# Editing a minibinder against acyl carrier protein

Our target is a bacterial acyl carrier protein.

Target sequence: MSDIVPKIRQFIFDNFLFDAGEEDLGNDDSFLEQGVIDSTGVLELVEWLEETFDIKVEDEELVPENLDSVNLLARFITGKTS

Starting binder: PPLPRLLRRRRRRISPRRALALVRYHLYEVDRMIARGATPETRRARREALDFIAELEREIAAQ

Co-folded model of the target and the binder:
């Protein structure tokens, strides 16, 4: 449970923020506003979430209110795994 | 490649409803790019996304 945020941050840095330091991404920072995830990255993010956390992201759940920051993702995942 | 073209080319099929959700999410990104400074490329990307959405909506309605 307490490792959800570190896992999400690691994925973002490994796949989208190659040269960034830890302070370059706040947990409430909007991915869309900062251009963190590119035009194909939402597919990769969702596939990674489903595999890593053994959850199903329903089509209706693919919205910025669930996916657009580290903290939103963590809250979403916690709700799916509880 | 832009997400609509990627979804058309995926070897494993993504359902029309899933593709629709992904392209709608992609449209959020394109609209943010346009707000920061529209280019011919971002305007074309928006048109392509909207065209693909319409195609997917027709496929879903035909199910």
């Amino acid at each position: 449970m307490s490792d959800i945020v570190p896992k999400i941050r690691q994925f973002i840095f490994d796949n989208f923020l190659f040269d960034a330091g830890e302070e370059d991404l706040g947990n409430d920072d909007s991915f869309l506003e900062q251009g963190v995830i590119d035009s194909t990255g939402v597919l990769e993010l969702v596939e990674w979430l489903e595999e890593t956390f053994d959850i199903k992201v329903e089509d209706e759940e693919l919205v910025p209110e669930n996916l657009d920051s580290v903290n939103l993702l963590a809250r979403f995942i916690t709700g799916k795994t509880s | 490649p832009p997400l609509p073209r990627l979804l058309r080319r995926r070897r494993r099929r993504i359902s029309p409803r899933r593709a629709l959700a992904l392209v709608r999410y992609h449209l959020y990104e394109v609209d943010r790019m346009i707000a920061r400074g529209a280019t011919p490329e971002t305007r074309r990307a928006r048109r392509e996304a909207l065209d693909f959405i319409a195609e997917l909506e027709r496929e879903i309605a035909a199910q």

Every structure and outcome here is computed rather than measured, with each effect judged by comparing predicted interfaces.

## L22->P and E29->D

We begin on the binder's second helix, where L22 rests against the target's L43 and L62. E29 lies against target L32, D38 and S39, hydrogen bonding to the S39 backbone.

This mutant is predicted to bind far more weakly than the start, which remains our working design. No reliable bound arrangement emerges. Proline may disrupt the helix, though the shorter aspartate could also contribute.

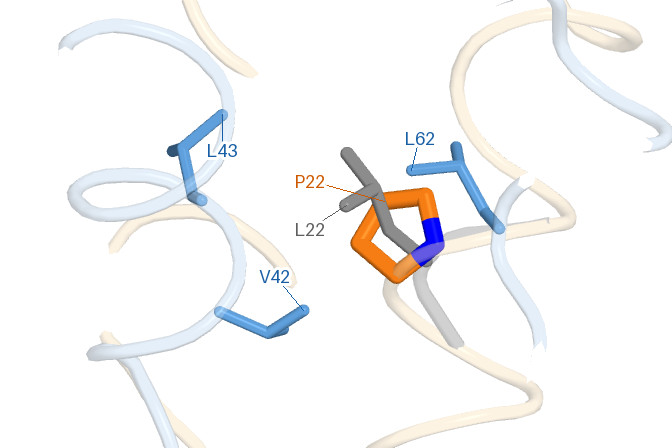
L22->P laid onto the earlier pose near target V42, L43 and L62, with the old side chain gray, the new one orange and target residues blue. These views use one predicted model apiece and draw its polar contacts as dashes; the discussion ignores those that don't recur across predictions.

## L6->I and R18->E

Binder L6, in the first helix, touches target T40 and L43. R18, in the second, forms salt bridges with target E50 and D59, hydrogen bonds to the V57 backbone and leans on L62, with the like-charged K56 nearby.

The mutant underperforms in silico, so we leave it. The binder shifts: I6 has no stable contact, E18 only grazes D59, and binder R10 loses its salt bridge to target E47. Glutamate is probably repelled by the acids that arginine paired with.

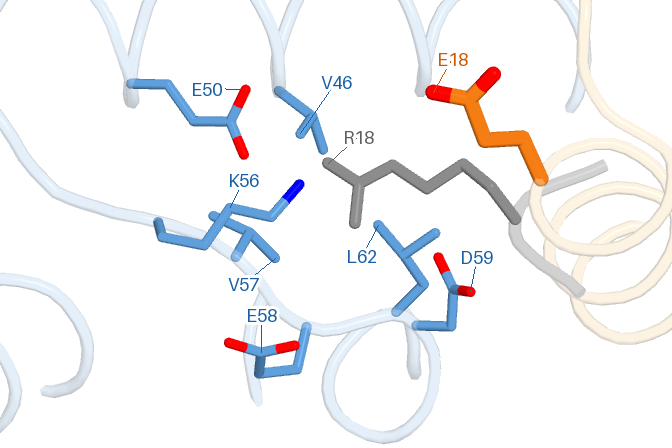
R18->E among target E50, K56, V57, D59 and L62.

## R18->M and Y25->F

Again the binder's R18 changes, now with Y25, which nestles among target V42, L62, V63, P64 and L67.

Predicted binding is much weaker, with no dependable placement, and neither edit stays. Methionine cannot form salt bridges and phenylalanine lacks tyrosine's hydroxyl, but we cannot separate those losses.

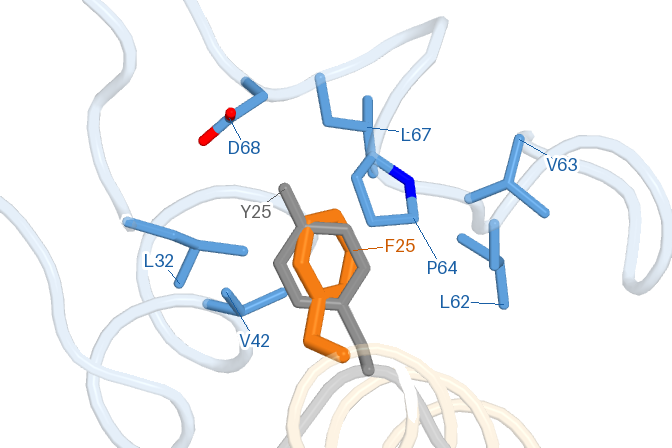
Y25->F beside target V42, L62, V63, P64 and L67.

## S15->N and R17->L

Binder S15 sits in a loop and R17 early in the second helix. Both only brush target D59.

In silico, this pair underperforms badly and is dropped. The new residues still brush D59, so the contacts don't explain the result.

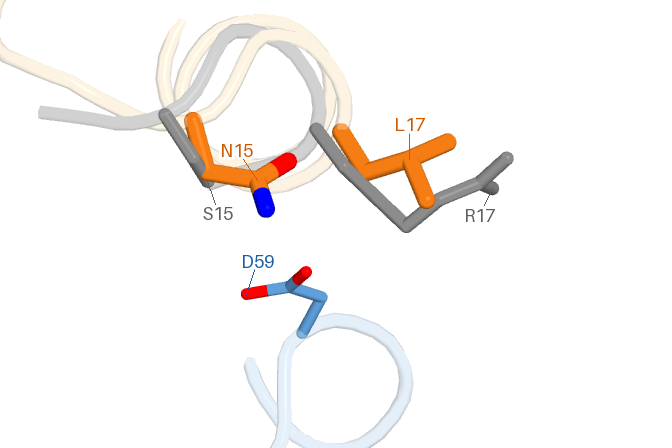
S15->N and R17->L near target D59.

## L22->F and E29->R

Back to binder L22, against target L43 and L62, and E29, against L32, D38 and S39.

The mutant is predicted to bind more tightly and becomes the working design. F22 keeps leucine's partners and reaches V42 and V46 too. R29 still lies against L32 and D38 and hydrogen bonds to S39. The ring plausibly fills the hydrophobic patch better, while a positive charge should suit D38; either or both could account for the gain.

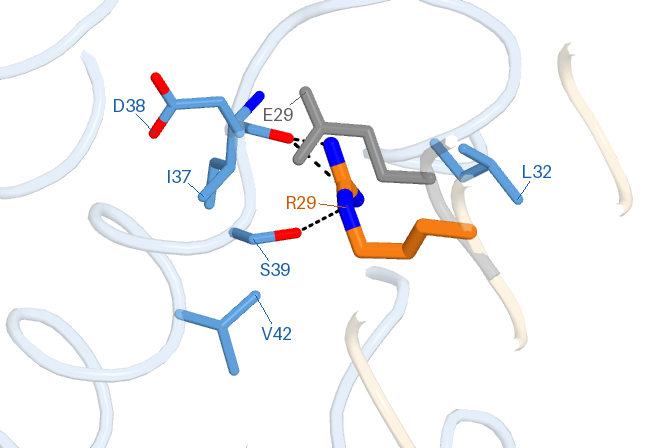
E29->R beside target L32, I37, D38 and S39.

## F22->A and Y25->M

Now consider the binder's neighbouring rings together. F22 covers target V42, L43, V46 and L62, and Y25 extends that coverage toward P64 and L67.

The mutant falls far behind in silico, and we keep both rings. A22 reaches only L43, while M25 touches L32, V42 and P64. The binder shifts, and its H26 loses a hydrogen bond to target S39. Smaller side chains likely leave the greasy surface poorly covered.

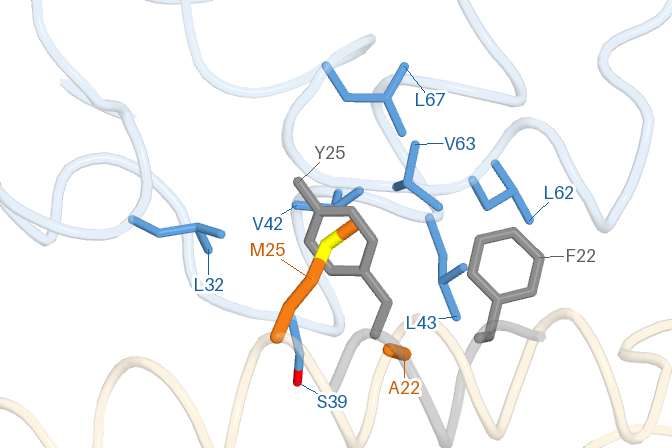
F22->A and Y25->M near target L32, V42, L43, L62 and L67.

## L3->F and P16->A

Binder L3, in the first helix, rests on target S39 and T40. P16 begins the second helix and has no lasting target contact.

Together the edits outperform the working design in silico, and we carry both forward. F3 touches the same residues and A16 stays clear. A broader ring or a more relaxed helix start might help, but the contacts leave that open.

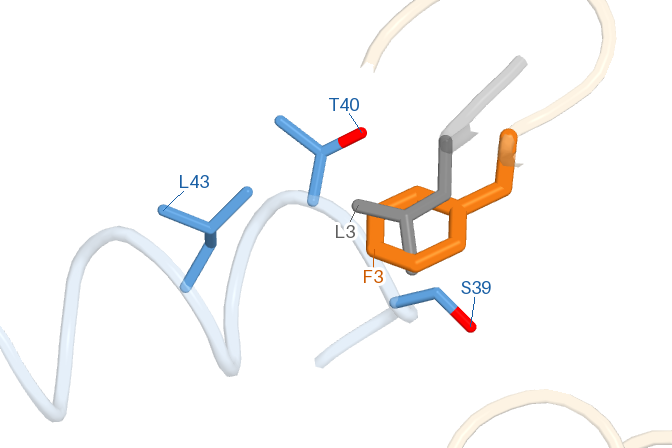
L3->F beside target S39, T40 and L43.

## L7->A, R18->V and R32->Q

Binder L7 skims target L43, and R18 bridges E50 and D59. Further along the second helix, binder R32 lies on the target's L32 and pairs with E33.

We get much weaker predicted binding and no trustworthy complex, so the working design stands. Removing arginines from acidic partners is the likeliest cause.

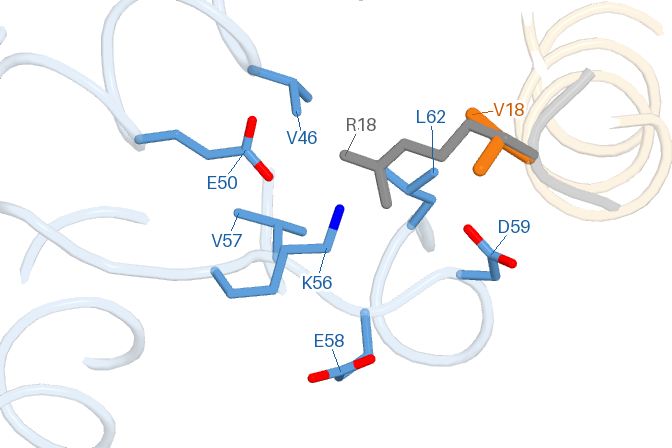
R18->V laid onto the earlier pose near target E50, V57, D59 and L62.

## L6->V, F22->V and R29->E

Binder L6 now just grazes target T40, and F22 covers the hydrophobic patch. R29 contacts target L32 and D38, with hydrogen bonds to S39 and the I37 backbone.

This combination underperforms heavily in silico and is set aside. V6 settles against T40, but V22 retains only L43, and E29 loses D38 and I37. Poorer coverage and an acid placed near D38 could both be costly.

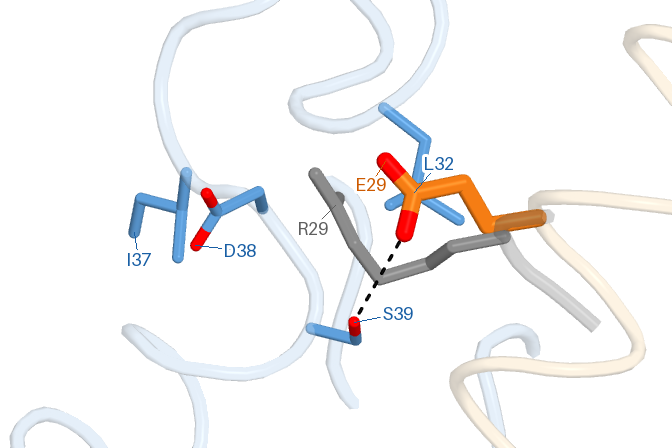
R29->E near target L32, I37, D38 and S39.

## H26->T and R32->Y

Binder H26 hydrogen bonds to target S39, while R32 makes its salt bridge with target E33.

The mutant is predicted to bind much more weakly, so neither edit is kept. T26 hardly reaches S39. Y32 lies against target L32 and E33 without a charge to offer, and binder R36 also loses its bridge to E33. Packing apparently cannot replace these polar interactions.

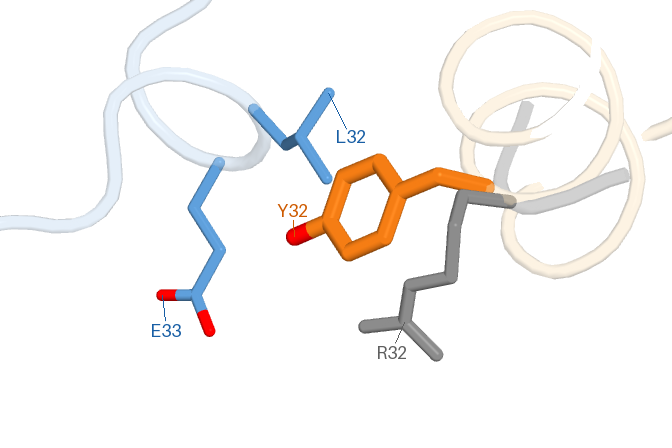
R32->Y beside target L32 and E33.

## R10->K and F22->Y

Binder R10 lies on target L43 and pairs with E47. F22 sits on the adjoining hydrophobic patch.

Predicted binding is essentially unchanged, and we stay with the working design. Y22 keeps all of phenylalanine's partners, suggesting that either ring fits. K10 keeps L43 but loses the salt bridge, which may therefore be dispensable here.

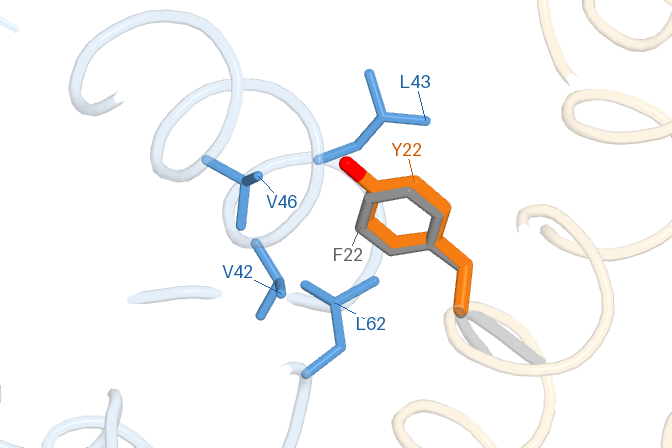
F22->Y against target V42, L43, V46 and L62.

## F3->Y and F22->L

Here we change binder F3, on target S39 and T40, and F22, on V42, L43, V46 and L62.

Weaker binding is predicted, and both phenylalanines stay. Y3 loses T40, and L22 holds only L62. That fits a preference for a ring at 22, although position 3 may share the cost.

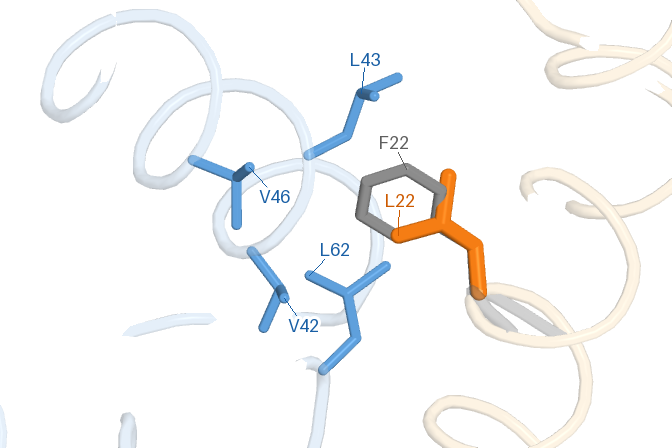
F22->L near target V42, L43, V46 and L62.

## R5->E and L6->V

In the binder's first helix, R5 has no consistent target contact and L6 lightly touches target T40.

This mutant outperforms in silico and takes over as the working design. E5 stays off the target, while V6 skims T40 and L43, which explains little. Perhaps glutamate eases repulsion within this arginine-rich helix. The result also suggests that valine at 6 was not the main problem in the earlier mutant carrying it.

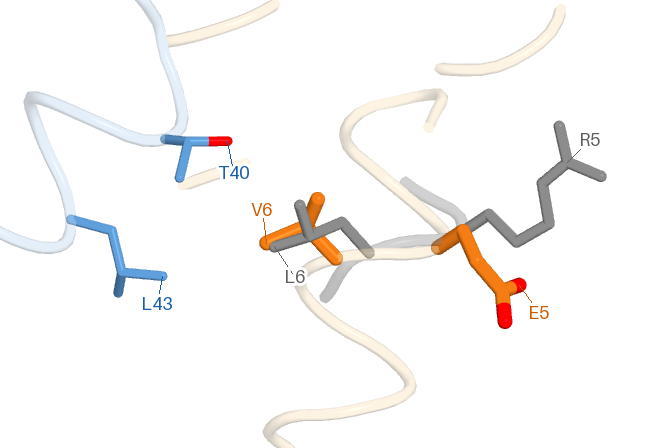
R5->E and L6->V, with target T40 and L43.

## I14->F and Y25->S

Binder I14 is a loop residue without a regular target partner. Y25 sits among target V42, L62, V63, P64 and L67.

Predicted binding weakens sharply, no convincing bound arrangement appears, and we discard the pair. Small, polar serine would probably leave tyrosine's hydrophobic site empty, though F14 may have its own effect.

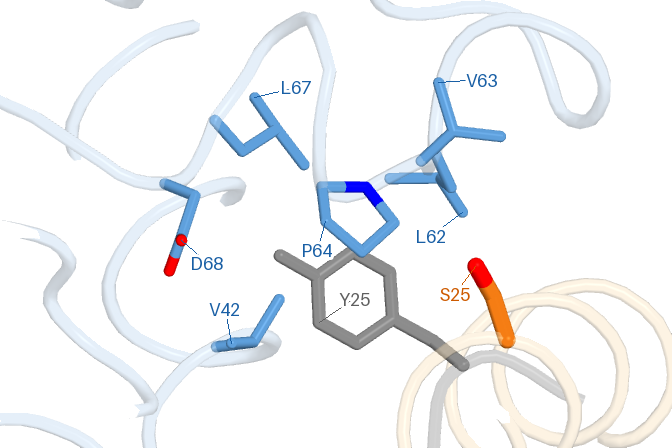
Y25->S near target V42, L62, V63, P64 and L67.

## R12->G, V23->A and R43->L

These edits fall in a binder loop, its second helix and its third helix, respectively. None of the old residues holds a contact with the target.

The mutant is predicted to bind more tightly, and we adopt all three edits. The new residues also stay off the target, so any benefit is presumably indirect, perhaps through the binder's own fold.

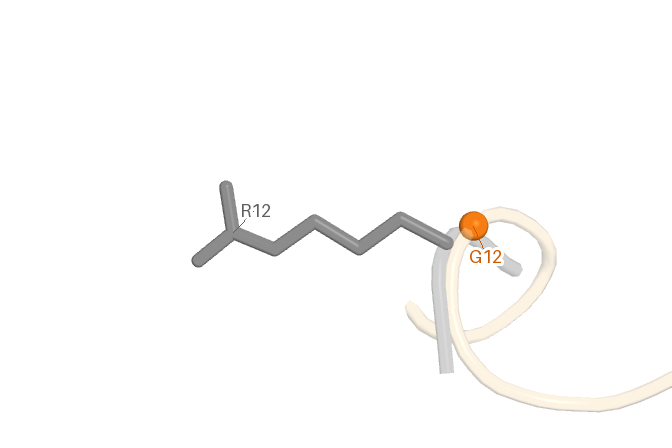
R12->G, with no target residue close enough to be drawn.

## R18->K and A21->R

Binder R18 engages target E50, D59, L62 and the V57 backbone. One turn along, little A21 tucks against D59 and L62.

By a wide margin, the mutant underperforms in silico, and the working design stays. K18 keeps only the E50 salt bridge. R21 touches alanine's partners without adding a bridge. Positive charge alone seems insufficient: lysine lacks arginine's broad hydrogen-bonding head, and R21 may crowd the site.

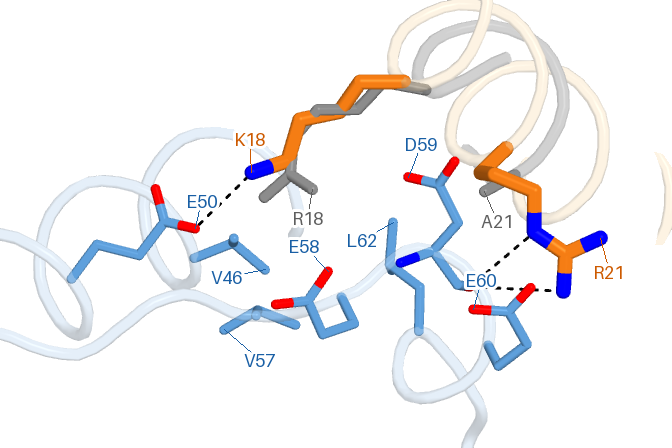
R18->K and A21->R near target E50, V57, D59 and L62.

## What this target wants

Our best design carries L3->F, R5->E, L6->V, R12->G, P16->A, L22->F, V23->A, E29->R and R43->L. It far outperforms the start in silico, with a confidently predicted interface.

Final binder: PPFPEVLRRRRGRISARRALAFARYHLYRVDRMIARGATPETLRARREALDFIAELEREIAAQ

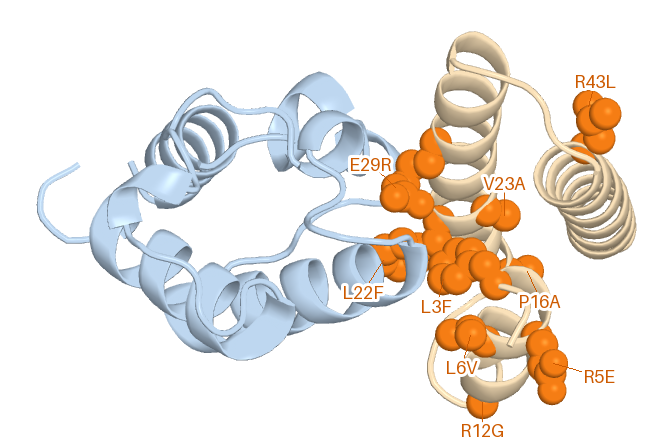
The final complex, with the target pale blue, the binder pale orange and side chains that differ from the start as orange spheres.

The predictions favor a second helix with an aromatic centre and arginines on either side. Binder position 22 suits phenylalanine or tyrosine over target V42, L43, V46 and L62. Beside it, Y25 fills the site extending to P64 and L67, and the unedited Y28 rests on L32 and P64.

On one flank, they favor binder R18 facing target E50 and D59, with a small A21 alongside. On the other, binder R29 lies by target D38 and S39, H26 bonds to S39, and R32 and R36 pair with E33. The first helix adds F3 on target S39 and T40, and R10 on L43 and E47, where lysine appears tolerated.

Edits always came in groups, so each preference is an inference. Still, the predictions argue against shrinking the central rings, putting proline at 22, placing acids opposite the target's acids, trading away H26 and R32, or replacing R18, even with lysine.